Fitting a minibinder to a Pseudonocardia cupin domain

The starting design is a 63-residue minibinder that lays its third strand alongside a strand of its target, a cupin domain from Pseudonocardia, while its two helices cover the hydrophobic surface nearby. All structures and outcomes here come from computation, with nothing measured at the bench.

Target sequence: MDGQAASSSFHSRSITVAPGEDRPHDEDEWQGALIVVEAGEIELRCKAGGRRTFRTGAVLWFTGLDLASVHNPGTEPAVFRGITRG

Starting design: MDLEELKRLISRLLGVPAESIVQETEGDDVFFYFYTRDGKRGEIYVSDPEELREFLAEFLEEQ

This is the structural model for those sequences.
Amino acid sequence: MDGQAASSSFHSRSITVAPGEDRPHDEDEWQGALIVVEAGEIELRCKAGGRRTFRTGAVLWFTGLDLASVHNPGTEPAVFRGITRG
Amino acid sequence: MDLEELKRLISRLLGVPAESIVQETEGDDVFFYFYTRDGKRGEIYVSDPEELREFLAEFLEEQ
Repeated sequence: MDGQAASSSFHSRSITVAPGEDRPHDEDEWQGALIVVEAGEIELRCKAGGRRTFRTGAVLWFTGLDLASVHNPGTEPAVFRGITRG
Repeated sequence: MDLEELKRLISRLLGVPAESIVQETEGDDVFFYFYTRDGKRGEIYVSDPEELREFLAEFLEEQ
């Protein structure tokens, strides 16, 4: 059960990106995050225009990335887990 | 840095054999690839291998 202030050096949260959704990237929210794609696929869209798709099982280290958005190019929901230090 | 330690940590994180993880360097970036038993390709992008190693070592120790 959680909803209480658990004592942990790390926090984990899951984000669902609907099919075709383009989720704006907040650099302050995700600085220094370990990302694991748990379902579907996500496409990282860089501010400079570069794009790269990662599928279930992919691991990303979100530091130094200049992202504009995270997009779901697939037809099924995409889920990724973000792990950050507390 | 010694990327073999980082591969071992990634192996523990994902539950895949370390010997199945293939590293590749593209410019200054490091990539790893692996294949699951059902044949799907996994991919790992690491912009800062030492920072990730330190993160993973600490994270996995708490698990």

Binder Glu43 and Tyr45 make backbone hydrogen bonds with target Val59, and Tyr45 also with target Trp61. The binder's first helix rests on target Leu34 and Val59, and its second stretches from target Trp61 across Ile83 to Phe10. Each variant is compared with the incumbent, the best design so far.

Problem: Binder Phe55, in the second helix, sits among target Phe10, Leu34, Trp61, Ile83 and Arg85. What does F55R do?

Solution: The substitution is computed to be strongly unfavorable, and no reliable binding pose emerges. It probably forces a charge into a greasy pocket, beside the like-charged target Arg85.

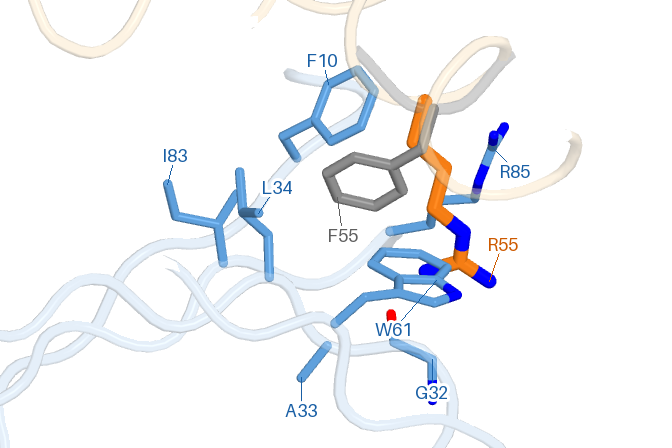
F55R laid onto the earlier pose near target Phe10, Trp61 and Arg85, with the old side chain gray, the new one orange and target residues blue. Only one of the repeated predictions is pictured each time, with dashes for its possible hydrogen bonds; only those that persist from model to model count as bonds in the text.

Problem: Binder Phe31, in the second strand, leans on target Arg52, and binder Tyr45 on target Phe54. How does F31V+Y45L fare?

Solution: The pair is computed to be favorable and becomes the incumbent. Leu45 meets target Phe54 and Leu65. Val31 only grazes target Arg52, which gains a salt bridge from binder Glu26 and a hydrogen bond from binder Tyr33. Removing a ring may admit these polar partners, though either substitution could be responsible.

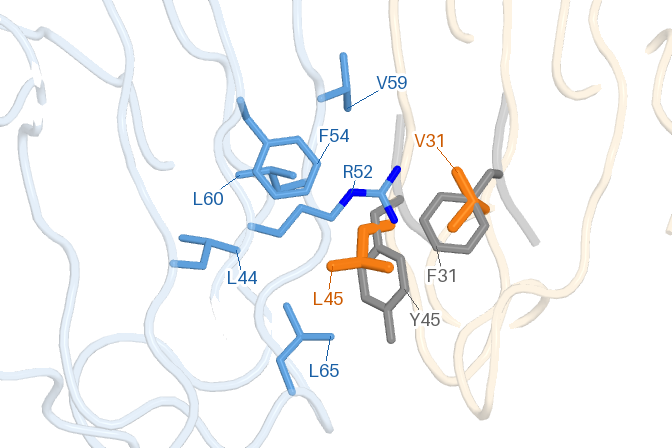
F31V+Y45L beside target Arg52, Phe54 and Leu65.

Problem: Binder Glu54 brushes target Arg85, while binder Phe55 fills the adjoining pocket. What follows from E54Y+F55Y?

Solution: This variant is computed to be strongly unfavorable, with no dependable pose. Burying a hydroxyl at position 55 may be costly, but Tyr54 could contribute too.

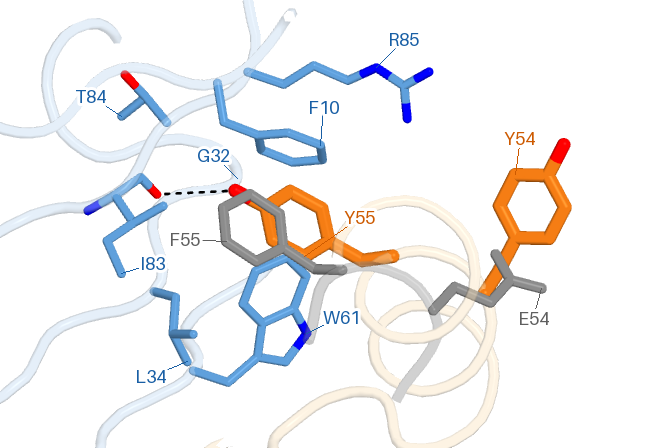
E54Y+F55Y with target Trp61, Ile83 and Arg85.

Problem: Binder Leu13, in the first helix, touches target Leu34, Val36 and Val59; binder Phe59, in the second, touches target Phe10 and Ile83. What about L13I+F59V?

Solution: Together they are computed to be strongly unfavorable, and the binder's placement becomes uncertain. Both new side chains branch at the beta carbon, which tends to destabilize helices, and valine may also leave a gap.

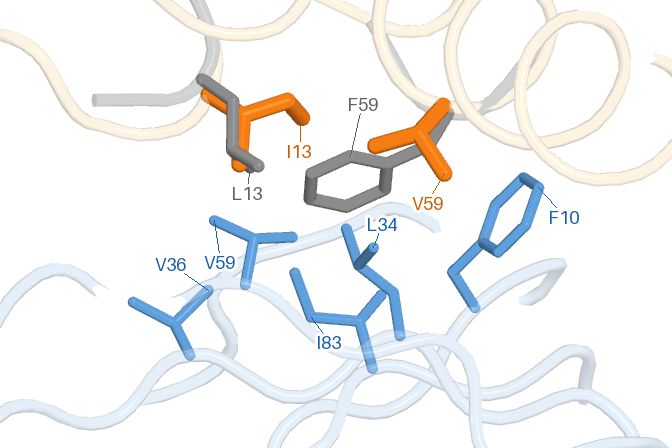
L13I+F59V with target Phe10, Leu34, Val59 and Ile83.

Problem: Binder Glu58 forms a salt bridge with target Arg85, and binder Phe59 covers target Phe10 and Ile83. How does E58D+F59M compare?

Solution: It is computed to be unfavorable. Asp58 keeps the bridge, while Met59 trades target Ile83 for Leu34, and binder Glu51 loses its hydrogen bond to target Trp61. A flexible chain may replace the ring poorly, although the two effects are not separated.

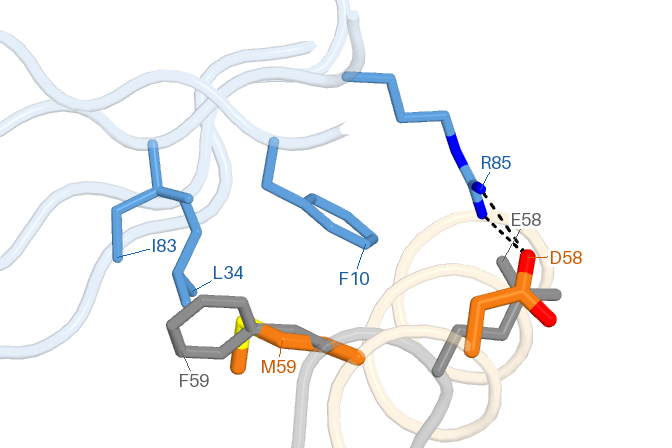
E58D+F59M near target Phe10, Leu34, Ile83 and Arg85.

Problem: Binder Asp28 and Asp29, where a loop enters the second strand, have no lasting target contacts; binder Glu62, in the second helix, touches target Ser8 and Phe10. What does D28K+D29N+E62A bring?

Solution: The trio is computed to be favorable and is carried forward. Lys28 has no steady partner, Asn29 skims target Gly64 and Leu65, and Ala62 retains target Phe10. These contacts explain little; shedding three negative charges may ease repulsion from a slightly acidic target.

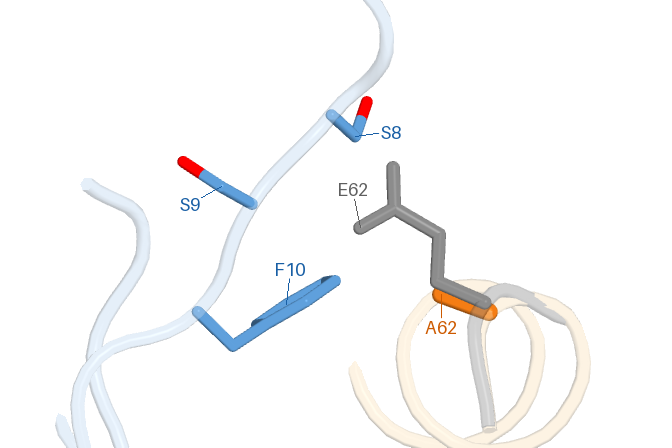
E62A beside target Ser8, Ser9 and Phe10.

Problem: Binder Gly42, in the third strand, makes no consistent target contact. What happens with G42S?

Solution: Serine is computed to be favorable and joins the incumbent. It hydrogen bonds to the backbone of target Gly57, and binder Leu14 settles against target Val59. The added bond and a stiffer backbone plausibly secure this end of the strand.

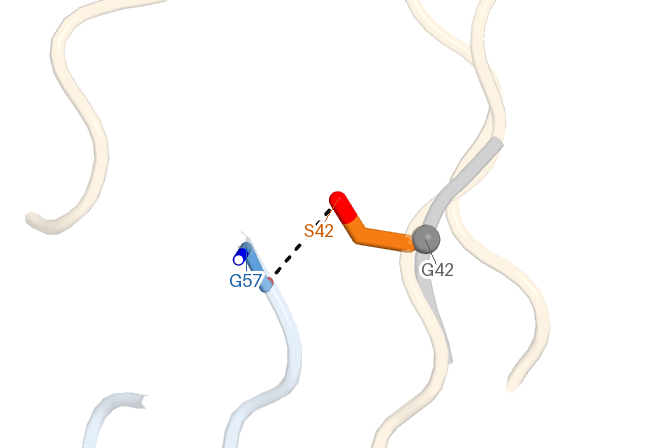
G42S next to target Gly57.

Problem: Binder Ile44, in the same strand, lies against target Val59. Does I44L matter?

Solution: The swap is computed to be strongly unfavorable. Leu44 still touches target Val59, so the contacts offer no explanation. Isoleucine's beta branching may better suit the strand and its packing.

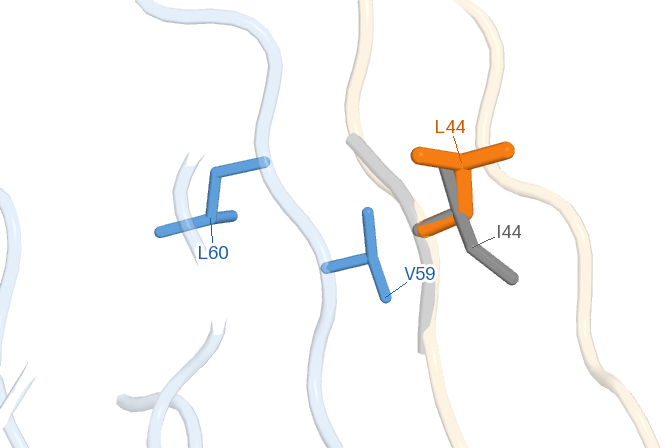
I44L with target Val59 and Leu60.

Problem: Binder Leu13 covers target Leu34, Val36 and Val59. What is the effect of L13F?

Solution: It is computed to be about neutral, so leucine stays. Phe13 additionally reaches target Ile83, but binder Ile10 leaves target Val59, and the changes may cancel.

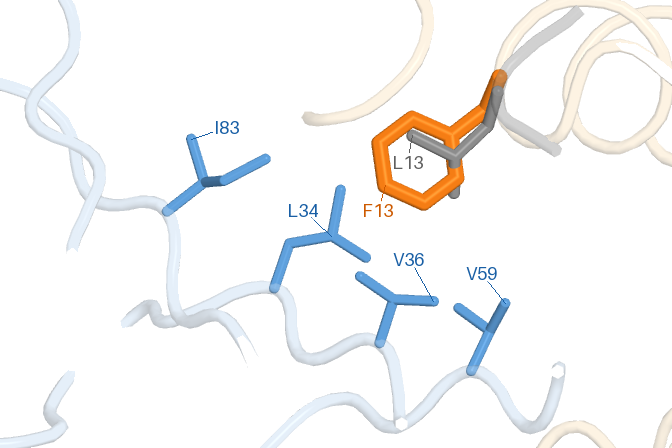
L13F among target Leu34, Val36, Val59 and Ile83.

Problem: Binder Phe59 rests on target Phe10 and Ile83. How is F59W received?

Solution: Tryptophan is computed to be unfavorable. Its partners are the same, leaving the cause unclear, though the larger ring may fit less comfortably.

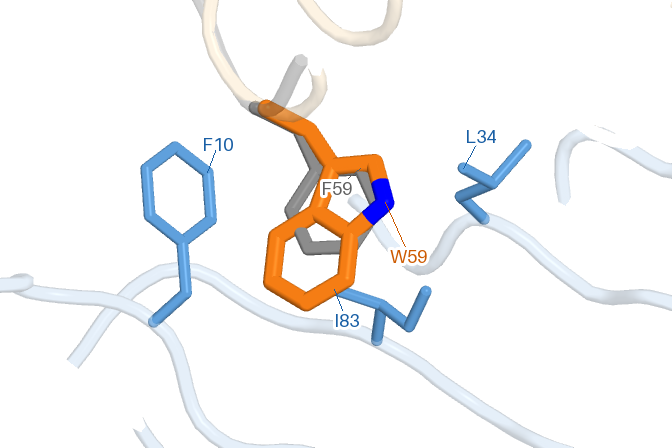
F59W near target Phe10, Leu34 and Ile83.

Problem: Binder Glu43 forms a salt bridge with target Arg52, and binder Leu45 touches target Phe54 and Leu65. Where does E43Q+L45I lead?

Solution: The combination is computed to be strongly unfavorable. Gln43 reduces the bridge to a hydrogen bond, and Ile45 loses target Leu65 and a backbone bond to target Val59. Charge, shape or both may be responsible.

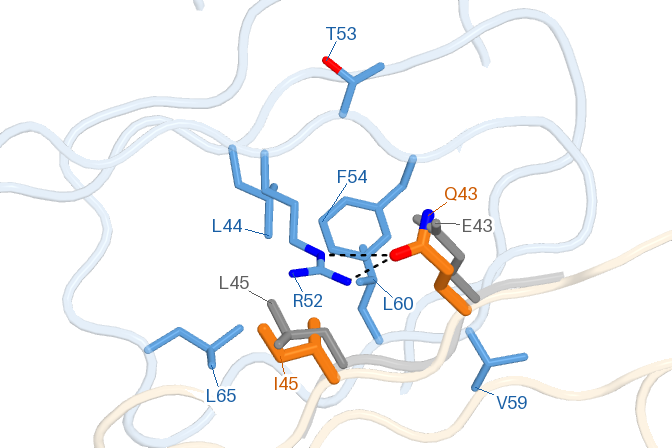
E43Q+L45I with target Arg52, Phe54, Val59 and Leu65.

Problem: Binder Ser47, in a loop, hydrogen bonds to the backbone of target Thr63, and binder Phe55 occupies the pocket by target Trp61. What comes of S47L+F55N?

Solution: The result is computed to be strongly unfavorable, without a trustworthy pose. Leucine lacks serine's hydroxyl and asparagine is small and polar, so either could remove an anchor.

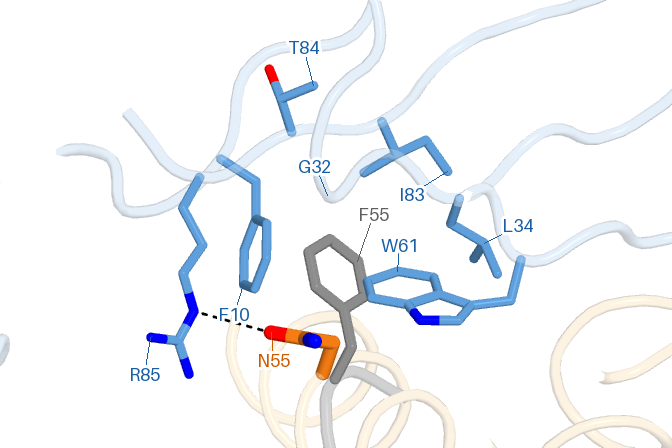
F55N among target Phe10, Leu34, Trp61 and Ile83.

Problem: Binder Tyr33 and Glu51 hydrogen bond to target Arg52 and Trp61 respectively, while binder Leu45 meets target Phe54 and Leu65. What of Y33Q+L45M+E51Q?

Solution: This set is computed to be strongly unfavorable. Gln51 keeps its bond, but Gln33 scarcely reaches target Arg52, Met45 loses the backbone pairing, and the first helix sheds contacts. The binder seems to shift, with no single cause isolated.

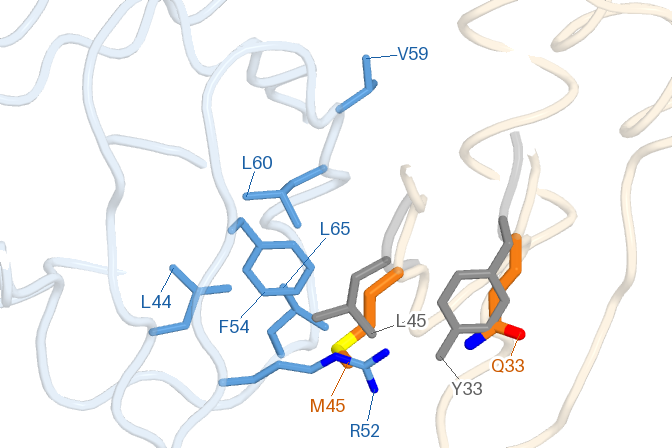
Y33Q+L45M near target Arg52, Phe54 and Leu65.

Problem: Binder Ile10 and Leu14, in the first helix, both touch target Val59. How does I10Y+L14V turn out?

Solution: It is computed to be strongly unfavorable. Tyr10 bonds to the backbone of target Gly57, binder Ser42 loses its own bond there, and Val14 hardly reaches target Val59. The new bond apparently cannot repay those losses.

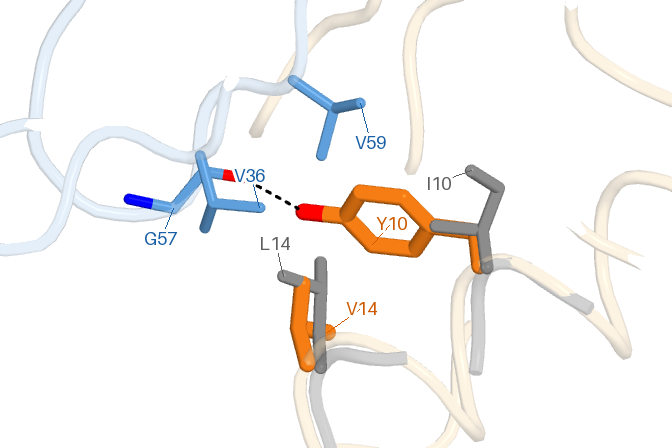
I10Y+L14V with target Val36, Gly57 and Val59.

Problem: Binder Leu13 and Phe55 cover adjoining hydrophobic patches that share target Leu34. What does L13E+F55M do?

Solution: The pair is computed to be strongly unfavorable, and no convincing complex forms. A carboxylate on a nonpolar surface and a missing aromatic ring are both plausible causes.

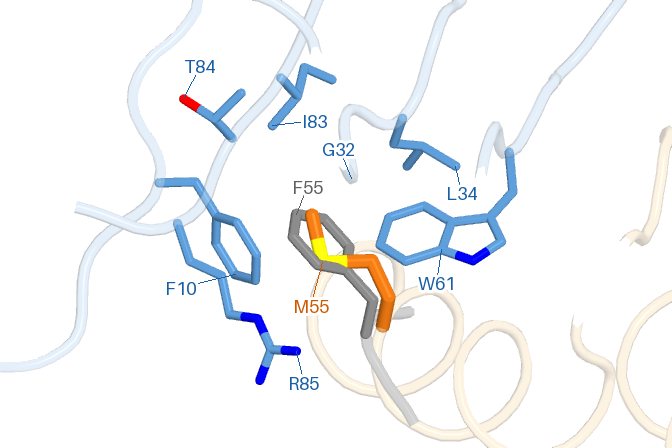
F55M among target Phe10, Leu34, Trp61 and Ile83.

Problem: Binder Val46, in the third strand, and Glu51, in the second helix, both touch target Trp61, the glutamate also through a hydrogen bond. How does V46S+E51A fare?

Solution: This variant is computed to be favorable and takes over as incumbent. Both smaller residues still touch target Trp61, without that bond, and binder Leu45 gains target Leu60. Less bulk may let the strand seat better, though neither substitution is tested alone.

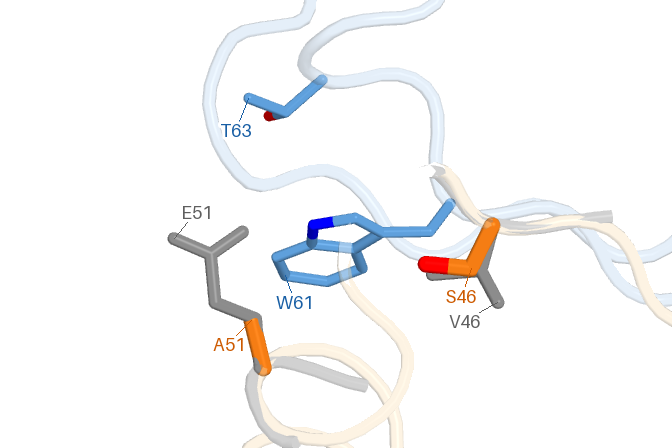
V46S+E51A beside target Trp61 and Thr63.

Problem: Binder Ile44 still lies against target Val59. What happens with I44W?

Solution: The substitution is computed to be strongly unfavorable. Trp44 keeps that contact, but binder Ile10 loses target Val59, and binder Leu13 loses target Leu34 and Val36. The bulky ring probably wedges the first helix away.

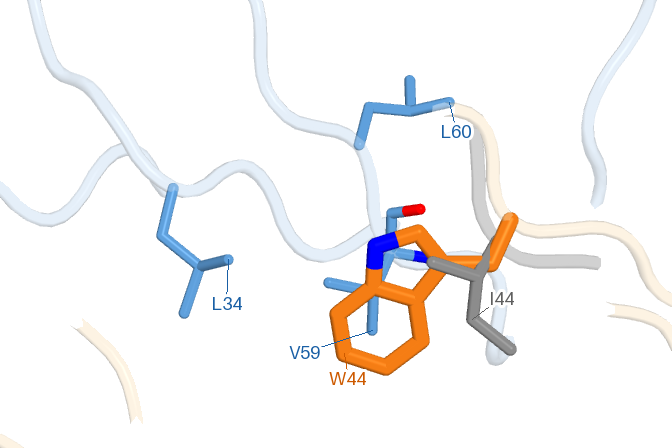
I44W near target Leu34, Val59 and Leu60.

Problem: Binder Leu14 touches target Val59, and binder Phe59 touches target Phe10 and Ile83. What follows from L14N+F59E?

Solution: Together they are computed to be strongly unfavorable. Asn14 makes only glancing contacts, Glu59 lies against the ring's former partners, and binder Ser42 loses its bond to target Gly57. Polar groups likely give up water here for little return.

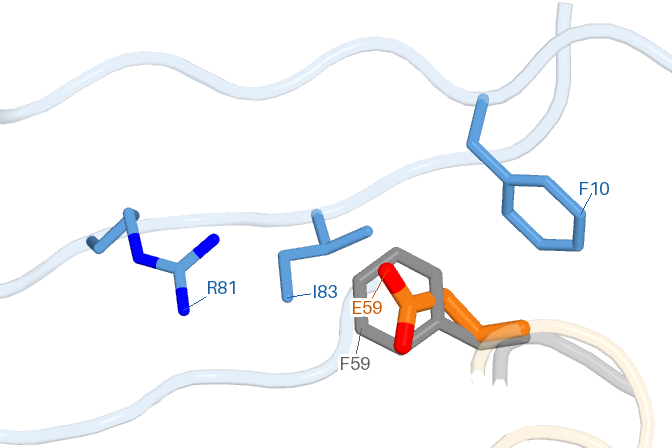
F59E with target Phe10, Arg81 and Ile83.

Problem: Binder Leu45 nestles against target Phe54, Leu60 and Leu65, near target Arg52. What does L45E bring?

Solution: Glutamate is computed to be strongly unfavorable. It forms a salt bridge with target Arg52, which loses binder Val31, Tyr33 and its bridge to binder Glu43. Packing against target Leu60 and Leu65 also goes, though target Phe62 is gained. One new bridge seems to displace a better network.

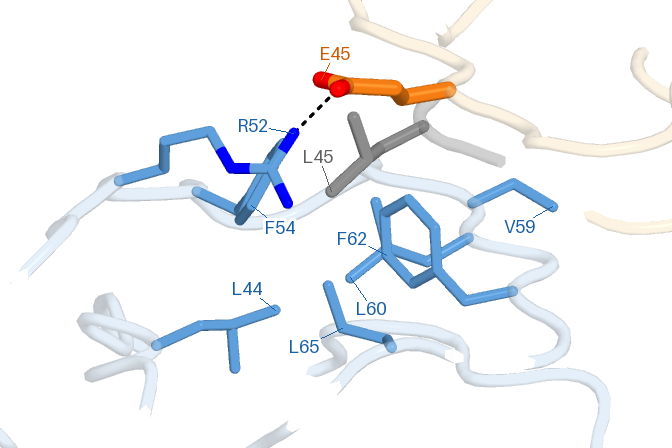
L45E among target Arg52, Phe54, Leu60, Phe62 and Leu65.

The best design carries D28K+D29N+F31V+G42S+Y45L+V46S+E51A+E62A. It is computed to be far more favorable than the start, with a confidently predicted interface.

Final design: MDLEELKRLISRLLGVPAESIVQETEGKNVVFYFYTRDGKRSEILSSDPEALREFLAEFLEAQ

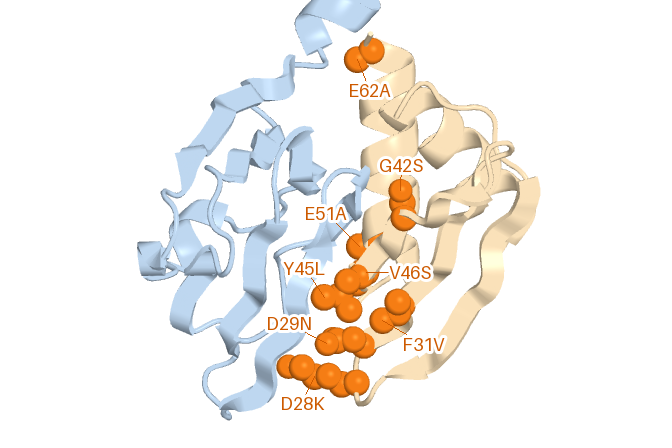
The final complex, with the target pale blue, the binder pale orange and side chains that differ from the start as orange spheres.

What, then, does this target want? The predictions favor a binder strand paired with target Val59 and Trp61, carrying serine at 42 to bond with target Gly57, isoleucine at 44, and leucine at 45 against target Phe54, Leu60 and Leu65. Binder Glu26, Tyr33 and Glu43 supply polar partners for target Arg52. On the binder's helices, the predictions favor phenylalanine at 55 and 59 and hydrophobic side chains at 10, 13 and 14, with either leucine or phenylalanine at 13. Small residues at 46 and 51 and removal of the acids at 28, 29 and 62 are favored as groups.

The predictions argue against charged or polar groups on the helices' hydrophobic anchors, tryptophan at binder position 44 or 59, even leucine at 44, and an acid at 45 that competes for target Arg52.